# Shaping a minibinder against a YopX domain protein

The target is a YopX protein domain-containing protein from metagenomes.

Target sequence: MNNIKFRQAIFLGDEFHHWHYWGFIDGAFIGPETNLSSTSEALKNSQMFTTLLDKNKARIYEGDKVKDWHNDYKAVVVEWDEGWSGFAPFINFTNHHQSDMTEVIGNIYESD

Starting binder sequence: SSESLELILSADADTEDTKALKEIAKIMLPYEEEEEEEEEEGEDDEEESARRARKAQRKIRKAMKKFAQ

Modelled complex:
Amino acid sequence: MNNIKFRQAIFLGDEFHHWHYWGFIDGAFIGPETNLSSTSEALKNSQMFTTLLDKNKARIYEGDKVKDWHNDYKAVVVEWDEGWSGFAPFINFTNHHQSDMTEVIGNIYESD
Amino acid sequence: SSESLELILSADADTEDTKALKEIAKIMLPYEEEEEEEEEEGEDDEEESARRARKAQRKIRKAMKKFAQ
């Protein structure tokens, strides 16, 4: 149960193809995919796990589109906020239960 | 595993790719042991684990931004 996880968007040409999940996965370290891209490109295309689960127990990642009562159920993209040192739109990530009313409905690379 | 991270840290290659991966591995290595300590945790233990992960996330984001130019 290590919460340091990432997902890397893998493209075929200009189109999103799939996610490569890396970091601490299933008890082991897995690195970013760098056989077909530089580490710089891999890191640029990587999104961090927020440590939060949505109402369906899905992991919420940076770049996800989410909705909940805080946003009048309007879709908002999860982004790192430098001022709060945390992921907008979430306030106070010290309590995982606050994300129980959040729903992941897509992400910036996959429409819907 | 820690063996994977230590191999990354000991690599001889001196490239931009190797430097970035080594810096991230260095940040992550202290947190690898947390998996072996996971048992029937209370809610306070889950909160503490998440807080430690966010601390590492700040360092990793800084490293990623540095090398993602």

All structures and binding outcomes here are predictions, with no experimental measurements behind them.

## The middle of helices 2 and 3

What happens when the binder's helix 3 receives E46Q/R58H/R61H?

Result: The mutations are predicted to be tolerated, and the starting design remains the running best. Binder H58 keeps the arginine's contact with target W80 and adds a hydrogen bond to target S85. Binder H61 still rests against target M48 and W80 but lacks the salt bridge to target E62, while binder position 46 only grazes the target either way. The gain and loss may cancel, or both may be minor.

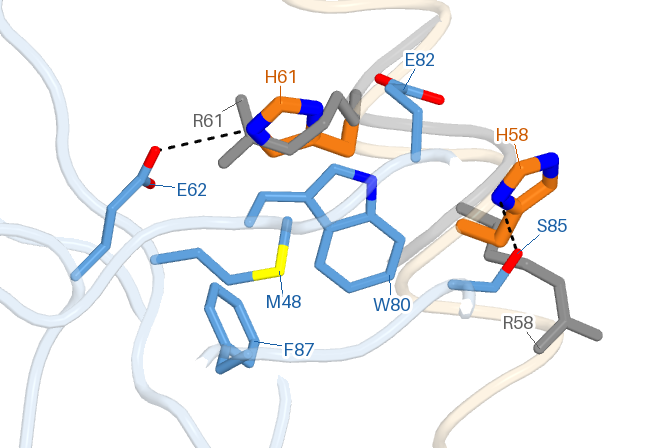
Binder R58H and R61H near target M48, E62, W80 and S85, with old side chains gray, new ones orange and target residues blue. Each close-up shows one of several predicted models, with close polar atoms joined by dashes; a bond that most other predictions lack is treated as absent in the text.

How does M28F/M64T, spanning helices 2 and 3, fare?

Result: This variant is a poorer predicted binder, with no reliable placement on the target. Binder M28 normally nestles among target I4, F6, G23, F24 and F29, and binder M64 meets target F6, L43 and S46. Flexible methionine may fit these largely nonpolar surfaces better than a rigid ring or a short polar side chain, though either mutation could be responsible.

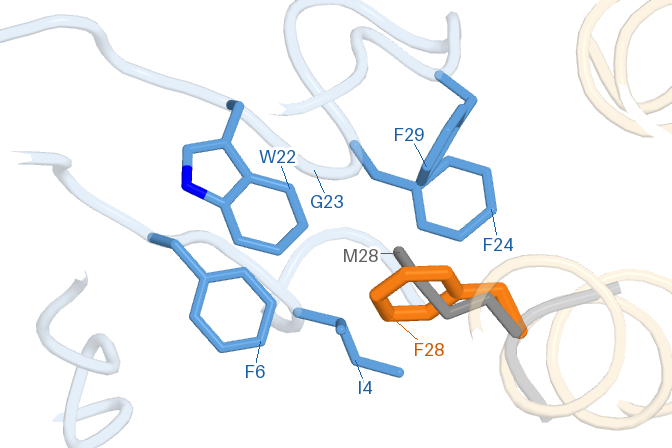
Binder M28F among target I4, F6, F24 and F29.

What about L21K/I24T in helix 2?

Result: The pair is predicted to destabilize the complex. In the running best, binder L21 lies against target P32, and binder I24 against target L43. The variant's position is too uncertain to read new contacts from, but putting a charge and a hydroxyl against these hydrocarbon side chains is a plausible cost.

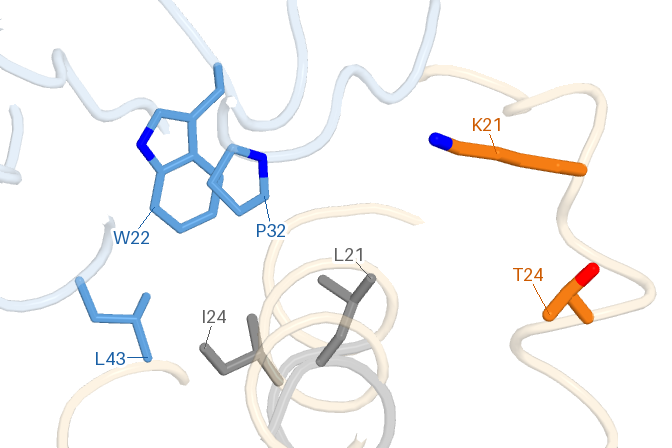
Binder L21K and I24T near target W22, P32 and L43, with the variant laid onto the earlier pose.

Back in helix 3, what does R61T do alone?

Result: It comes out level in the prediction and is not kept. Binder T61 still touches target W80 but gives up target M48 and the salt bridge to target E62. Meanwhile, binder Q57 reaches target W80, and binder Q69 loses a backbone hydrogen bond to target S40. Since both histidine and threonine are tolerated, the salt bridge appears dispensable.

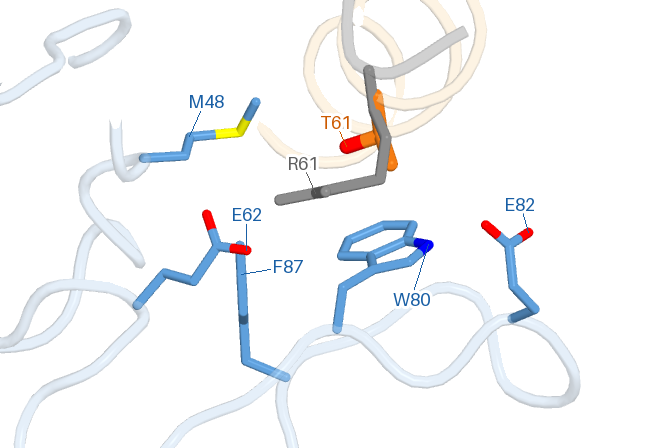
Binder R61T beside target M48, E62 and W80.

Does E32A/E47F, in helices 2 and 3, change the picture?

Result: Predicted binding is about the same, so the running best stands. Binder A32 touches target F24 as the glutamate does, suggesting that this contact needs no charge. Binder E47 has no lasting partner, and its replacement merely brushes target T94, so the ring probably buries little surface.

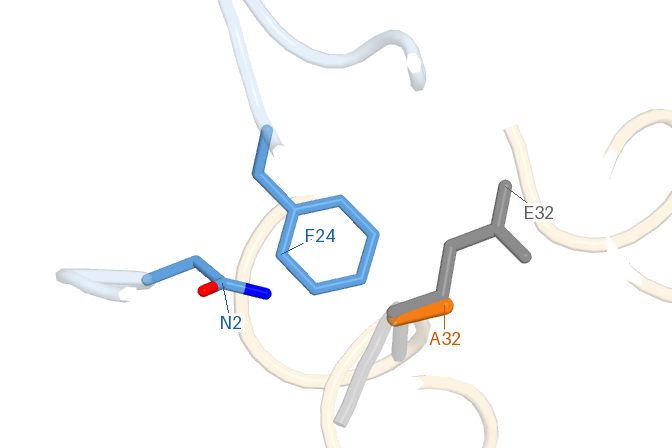
Binder E32A with target N2 and F24.

Where does L21I/Y31Q/A53G, across the same helices, land?

Result: It comes out behind in the prediction, without a dependable bound arrangement. The original binder residues L21, Y31 and A53 touch target P32, I4 and N3, respectively. Isoleucine changes the branching, glutamine removes a ring and glycine tends to loosen a helix, and any of these could contribute.

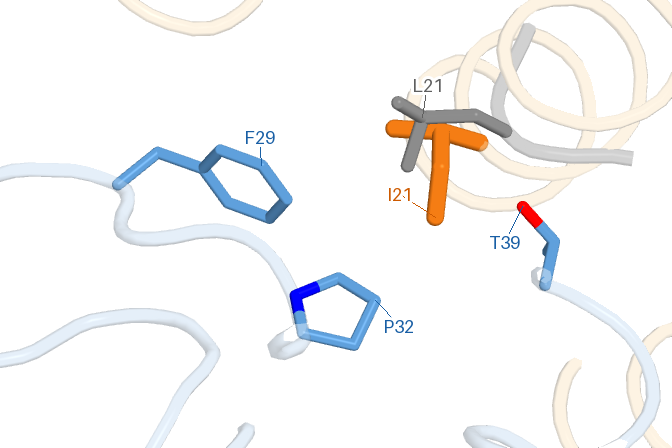
Binder L21I near target F29, P32 and T39.

## The end of helix 3 and the flanks of helix 2

What follows from F67V, near the binder's C terminus?

Result: The mutation is predicted to stabilize the complex, and this variant becomes the running best. Binder F67 offers a backbone hydrogen bond to target S40, whereas V67 fits against target S40, L43 and K44. Binder D17 also gains hydrogen bonds to target T39 and S40, although binder A68 and Q69 lose contacts. The compact valine may let this end of the binder settle more snugly.

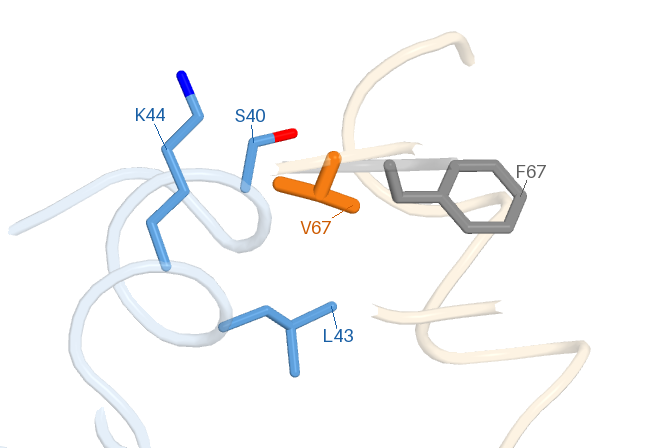
Binder F67V beside target S40, L43 and K44.

With binder V67 in place, how does Y31H in helix 2 do?

Result: It is predicted to be damaging. Binder Y31 leans on target I4 and hydrogen-bonds through its backbone to target N2, while H31 holds no persistent contact. Binder E32 also loses touch with target F24. The smaller, more polar ring seems less able to hold this stretch of helix against a nonpolar patch.

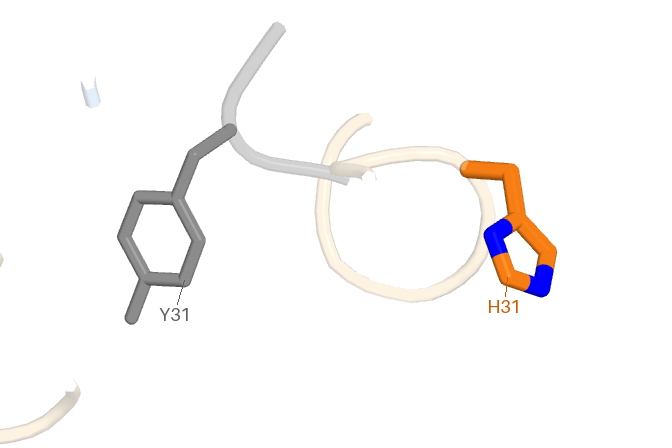
Binder Y31H, with the old binder laid onto the new pose.

What if helix 2 takes D17L/E32S/E35M?

Result: The variant comes out behind in the prediction. Binder D17 hydrogen-bonds to target T39 and S40, including their backbone. Leucine's side chain cannot do that, and it moves against target P32 and T34, with only its backbone bonding to target T39. Binder S32 loses target F24, and binder M35 loses the glutamate's bond to the backbone of target N2. Lost polar contacts are a plausible cause, but other contacts rearrange too, and no mutation is isolated.

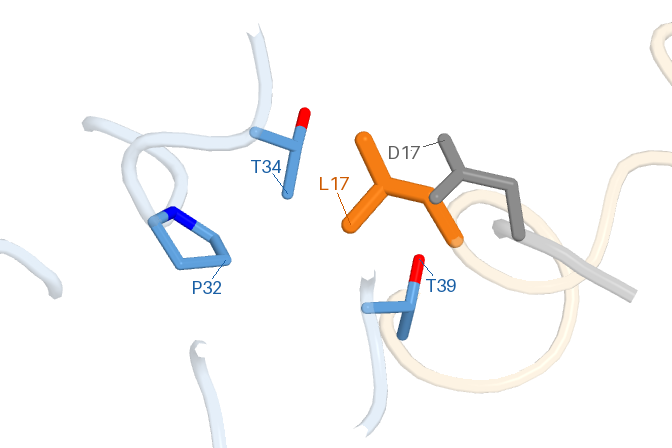
Binder D17L near target P32, T34 and T39, with the old binder laid onto the new pose.

## Helix 3 and its neighbors

What is the effect of Q57M, midway along helix 3?

Result: It is predicted to be tolerated, leaving the running best unchanged. Binder Q57 touches target M48 and hydrogen-bonds to the backbone of target F49. Methionine gives up that bond but spreads across target M48, T50, T51 and F87, while binder S49 gains a bond to the backbone of target M1. Broader packing may make up for the lost polar contact.

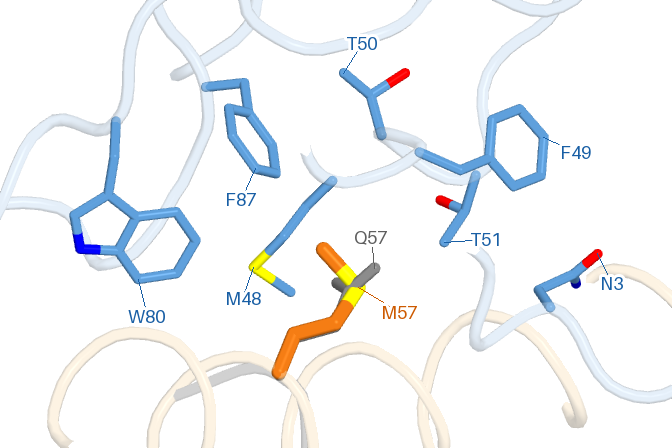
Binder Q57M among target M48, F49, T50, T51 and F87.

And S4A/R54N, in helices 1 and 3?

Result: This is a poorer predicted binder. Binder position 4 touches target F29 as either serine or alanine. Binder R54, however, lies against target F93 and bonds to its backbone, whereas the shorter N54 finds no regular partner. Lost reach is the likelier explanation, though neither mutation is tested alone.

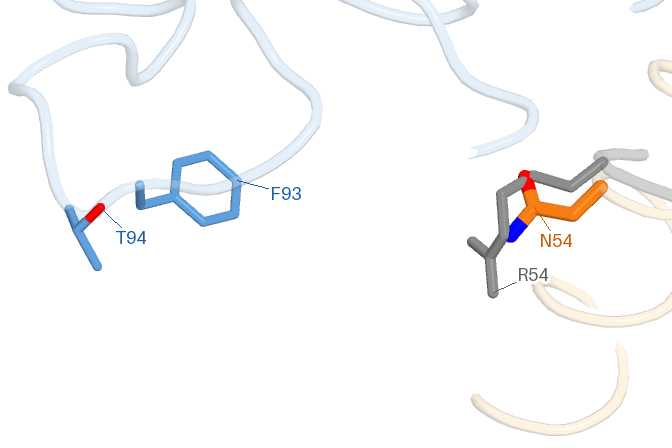
Binder R54N with target F93 and T94.

How does the complex respond to I60F in helix 3?

Result: The mutation is predicted to destabilize it. Binder F60 keeps isoleucine's contact with target F6 and adds target M48, and binder I24 and Q57 gain contacts too. Yet binder I8 parts from target F29, binder M64 parts from target S46, and binder D17 loses a hydrogen bond to target S40. The bulkier ring may improve local packing at the expense of the wider fit.

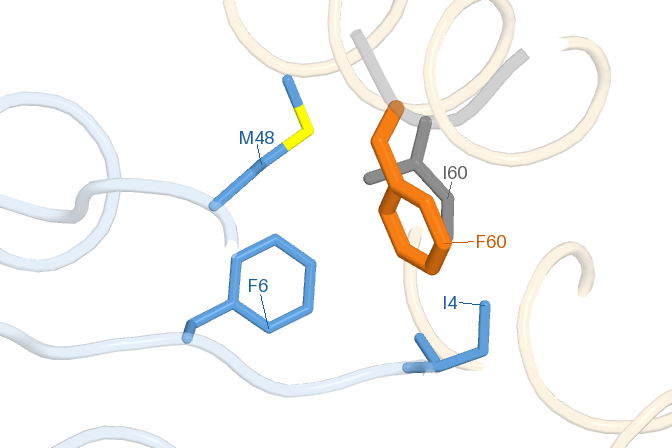
Binder I60F near target I4, F6 and M48.

What comes of E32Q/A50Q/R61F, in helices 2 and 3?

Result: The combination is predicted to be advantageous, and all three mutations join the running best. Binder Q32 stays against target F24. Binder Q50 hydrogen-bonds to target T51, where alanine only skims target F93, and binder R54 now bonds to target T51 too. Binder F61 forgoes the salt bridge and lies against target M48, W80 and E82. A ring should suit methionine and tryptophan neighbors, but the new hydrogen bonds could matter just as much.

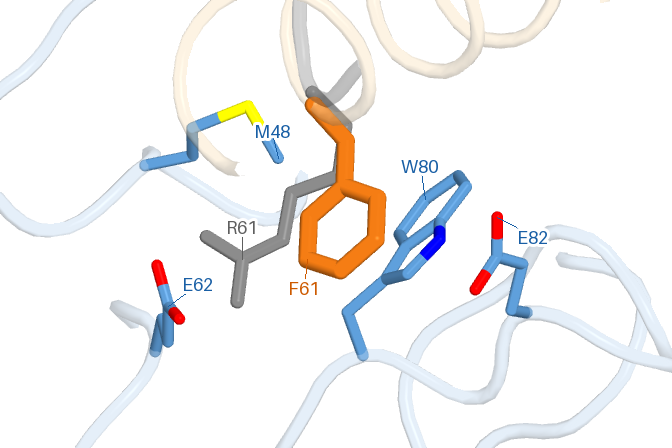
Binder R61F beside target M48, E62, W80 and E82.

From there, what does Q57T/F61W/V67D do in helix 3?

Result: It is predicted to be damaging. Binder T57 touches target M48 and F87 but lacks glutamine's bond to the backbone of target F49. Binder W61 keeps phenylalanine's partners and adds target F87, while binder D67 abandons valine's contacts with target S40, L43 and K44. The salt bridge from binder K65 to target E82 also disappears. Given the earlier gain from valine, the aspartate is a reasonable suspect, though not an isolated one.

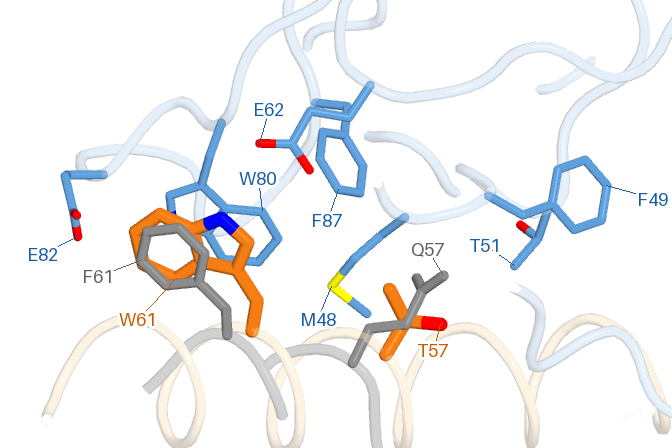
Binder Q57T and F61W among target M48, F49, W80 and F87.

How about E3M/A53R/A68G, in helices 1 and 3?

Result: In the prediction, this variant comes out behind. Binder M3 has a fainter contact with target F29 than the glutamate does, and binder positions 53 and 68 scarcely reach the target before or after. Elsewhere, binder Y31, R54 and Q57 lose contacts with target F24, T51 and W80, respectively, although the tyrosine gains a backbone bond to target N2. Contacts at the mutated sites do little to explain the outcome.

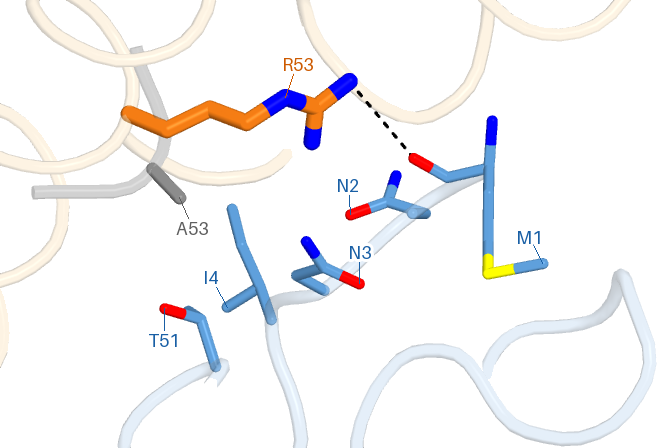
Binder A53R near target M1, N3, I4 and T51.

## Helix 2 and the adjoining loop

What happens with L21Y/D44Y, in helix 2 and the loop after it?

Result: The variant is a far better predicted binder and becomes the running best. Binder L21 touches target P32 and T39, whereas Y21 lies across target F29, G31 and P32 and hydrogen-bonds to that proline's backbone. Binder Y44 only brushes target M1, replacing an aspartate with no stable contact. The whole binder shifts, and its E16 takes over from its D17 in bonding to target T39. The ring and hydrogen bond at binder position 21 seem the likeliest source of the gain, but the two mutations are never separated.

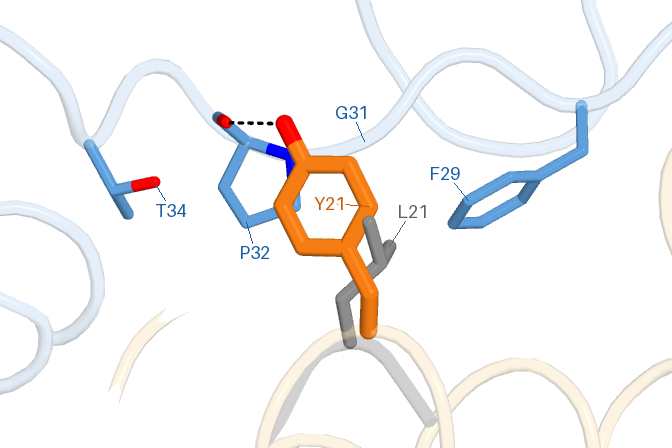
Binder L21Y near target F29, G31, P32 and T34, with the old binder laid onto the new pose.

## The whole interface

The overall best design carries L21Y/E32Q/D44Y/A50Q/R61F/F67V. It comes out far ahead of the start in the prediction, with a confidently modelled interface.

Final binder sequence: SSESLELILSADADTEDTKAYKEIAKIMLPYQEEEEEEEEEGEYDEEESQRRARKAQRKIFKAMKKVAQ

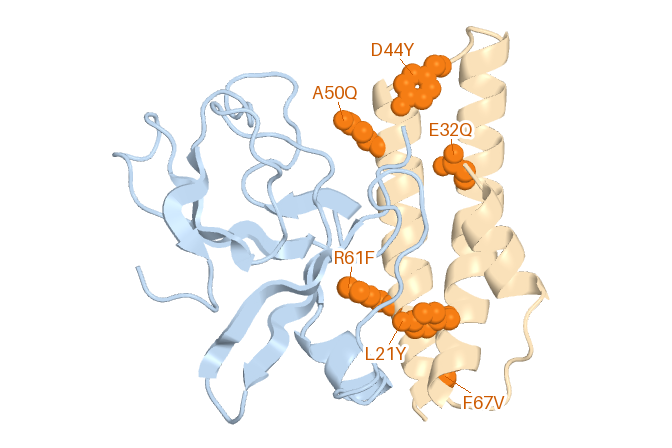
The final complex, with the target pale blue, the binder pale orange and side chains that differ from the start as orange spheres.

What, then, does this target want? The predictions favor a nonpolar binder face edged with hydrogen bonds. On helix 2, binder Y21, I24, M28 and Y31 cover target I4, W22, F24, F29 and P32, with helix 1 also resting on target F29. On helix 3, binder I60, F61 and M64 cover target F6, W22, L43 and M48. Long polar side chains supply the hydrogen bonds: binder E16 to target T39, binder Q50 and R54 to target T51, and binder Q57, where methionine is also tolerated, to the target backbone. Valine is favored over phenylalanine at binder position 67, although its contacts belong to the pose before the shift.

The predictions argue most directly against histidine at binder position 31 and phenylalanine at 60. Less certainly, because those mutations come in groups, they disfavor replacing the binder's methionines at 28 and 64, putting charge at 21 or 67, shortening 54, or removing the polar side chain that bonds to target T39.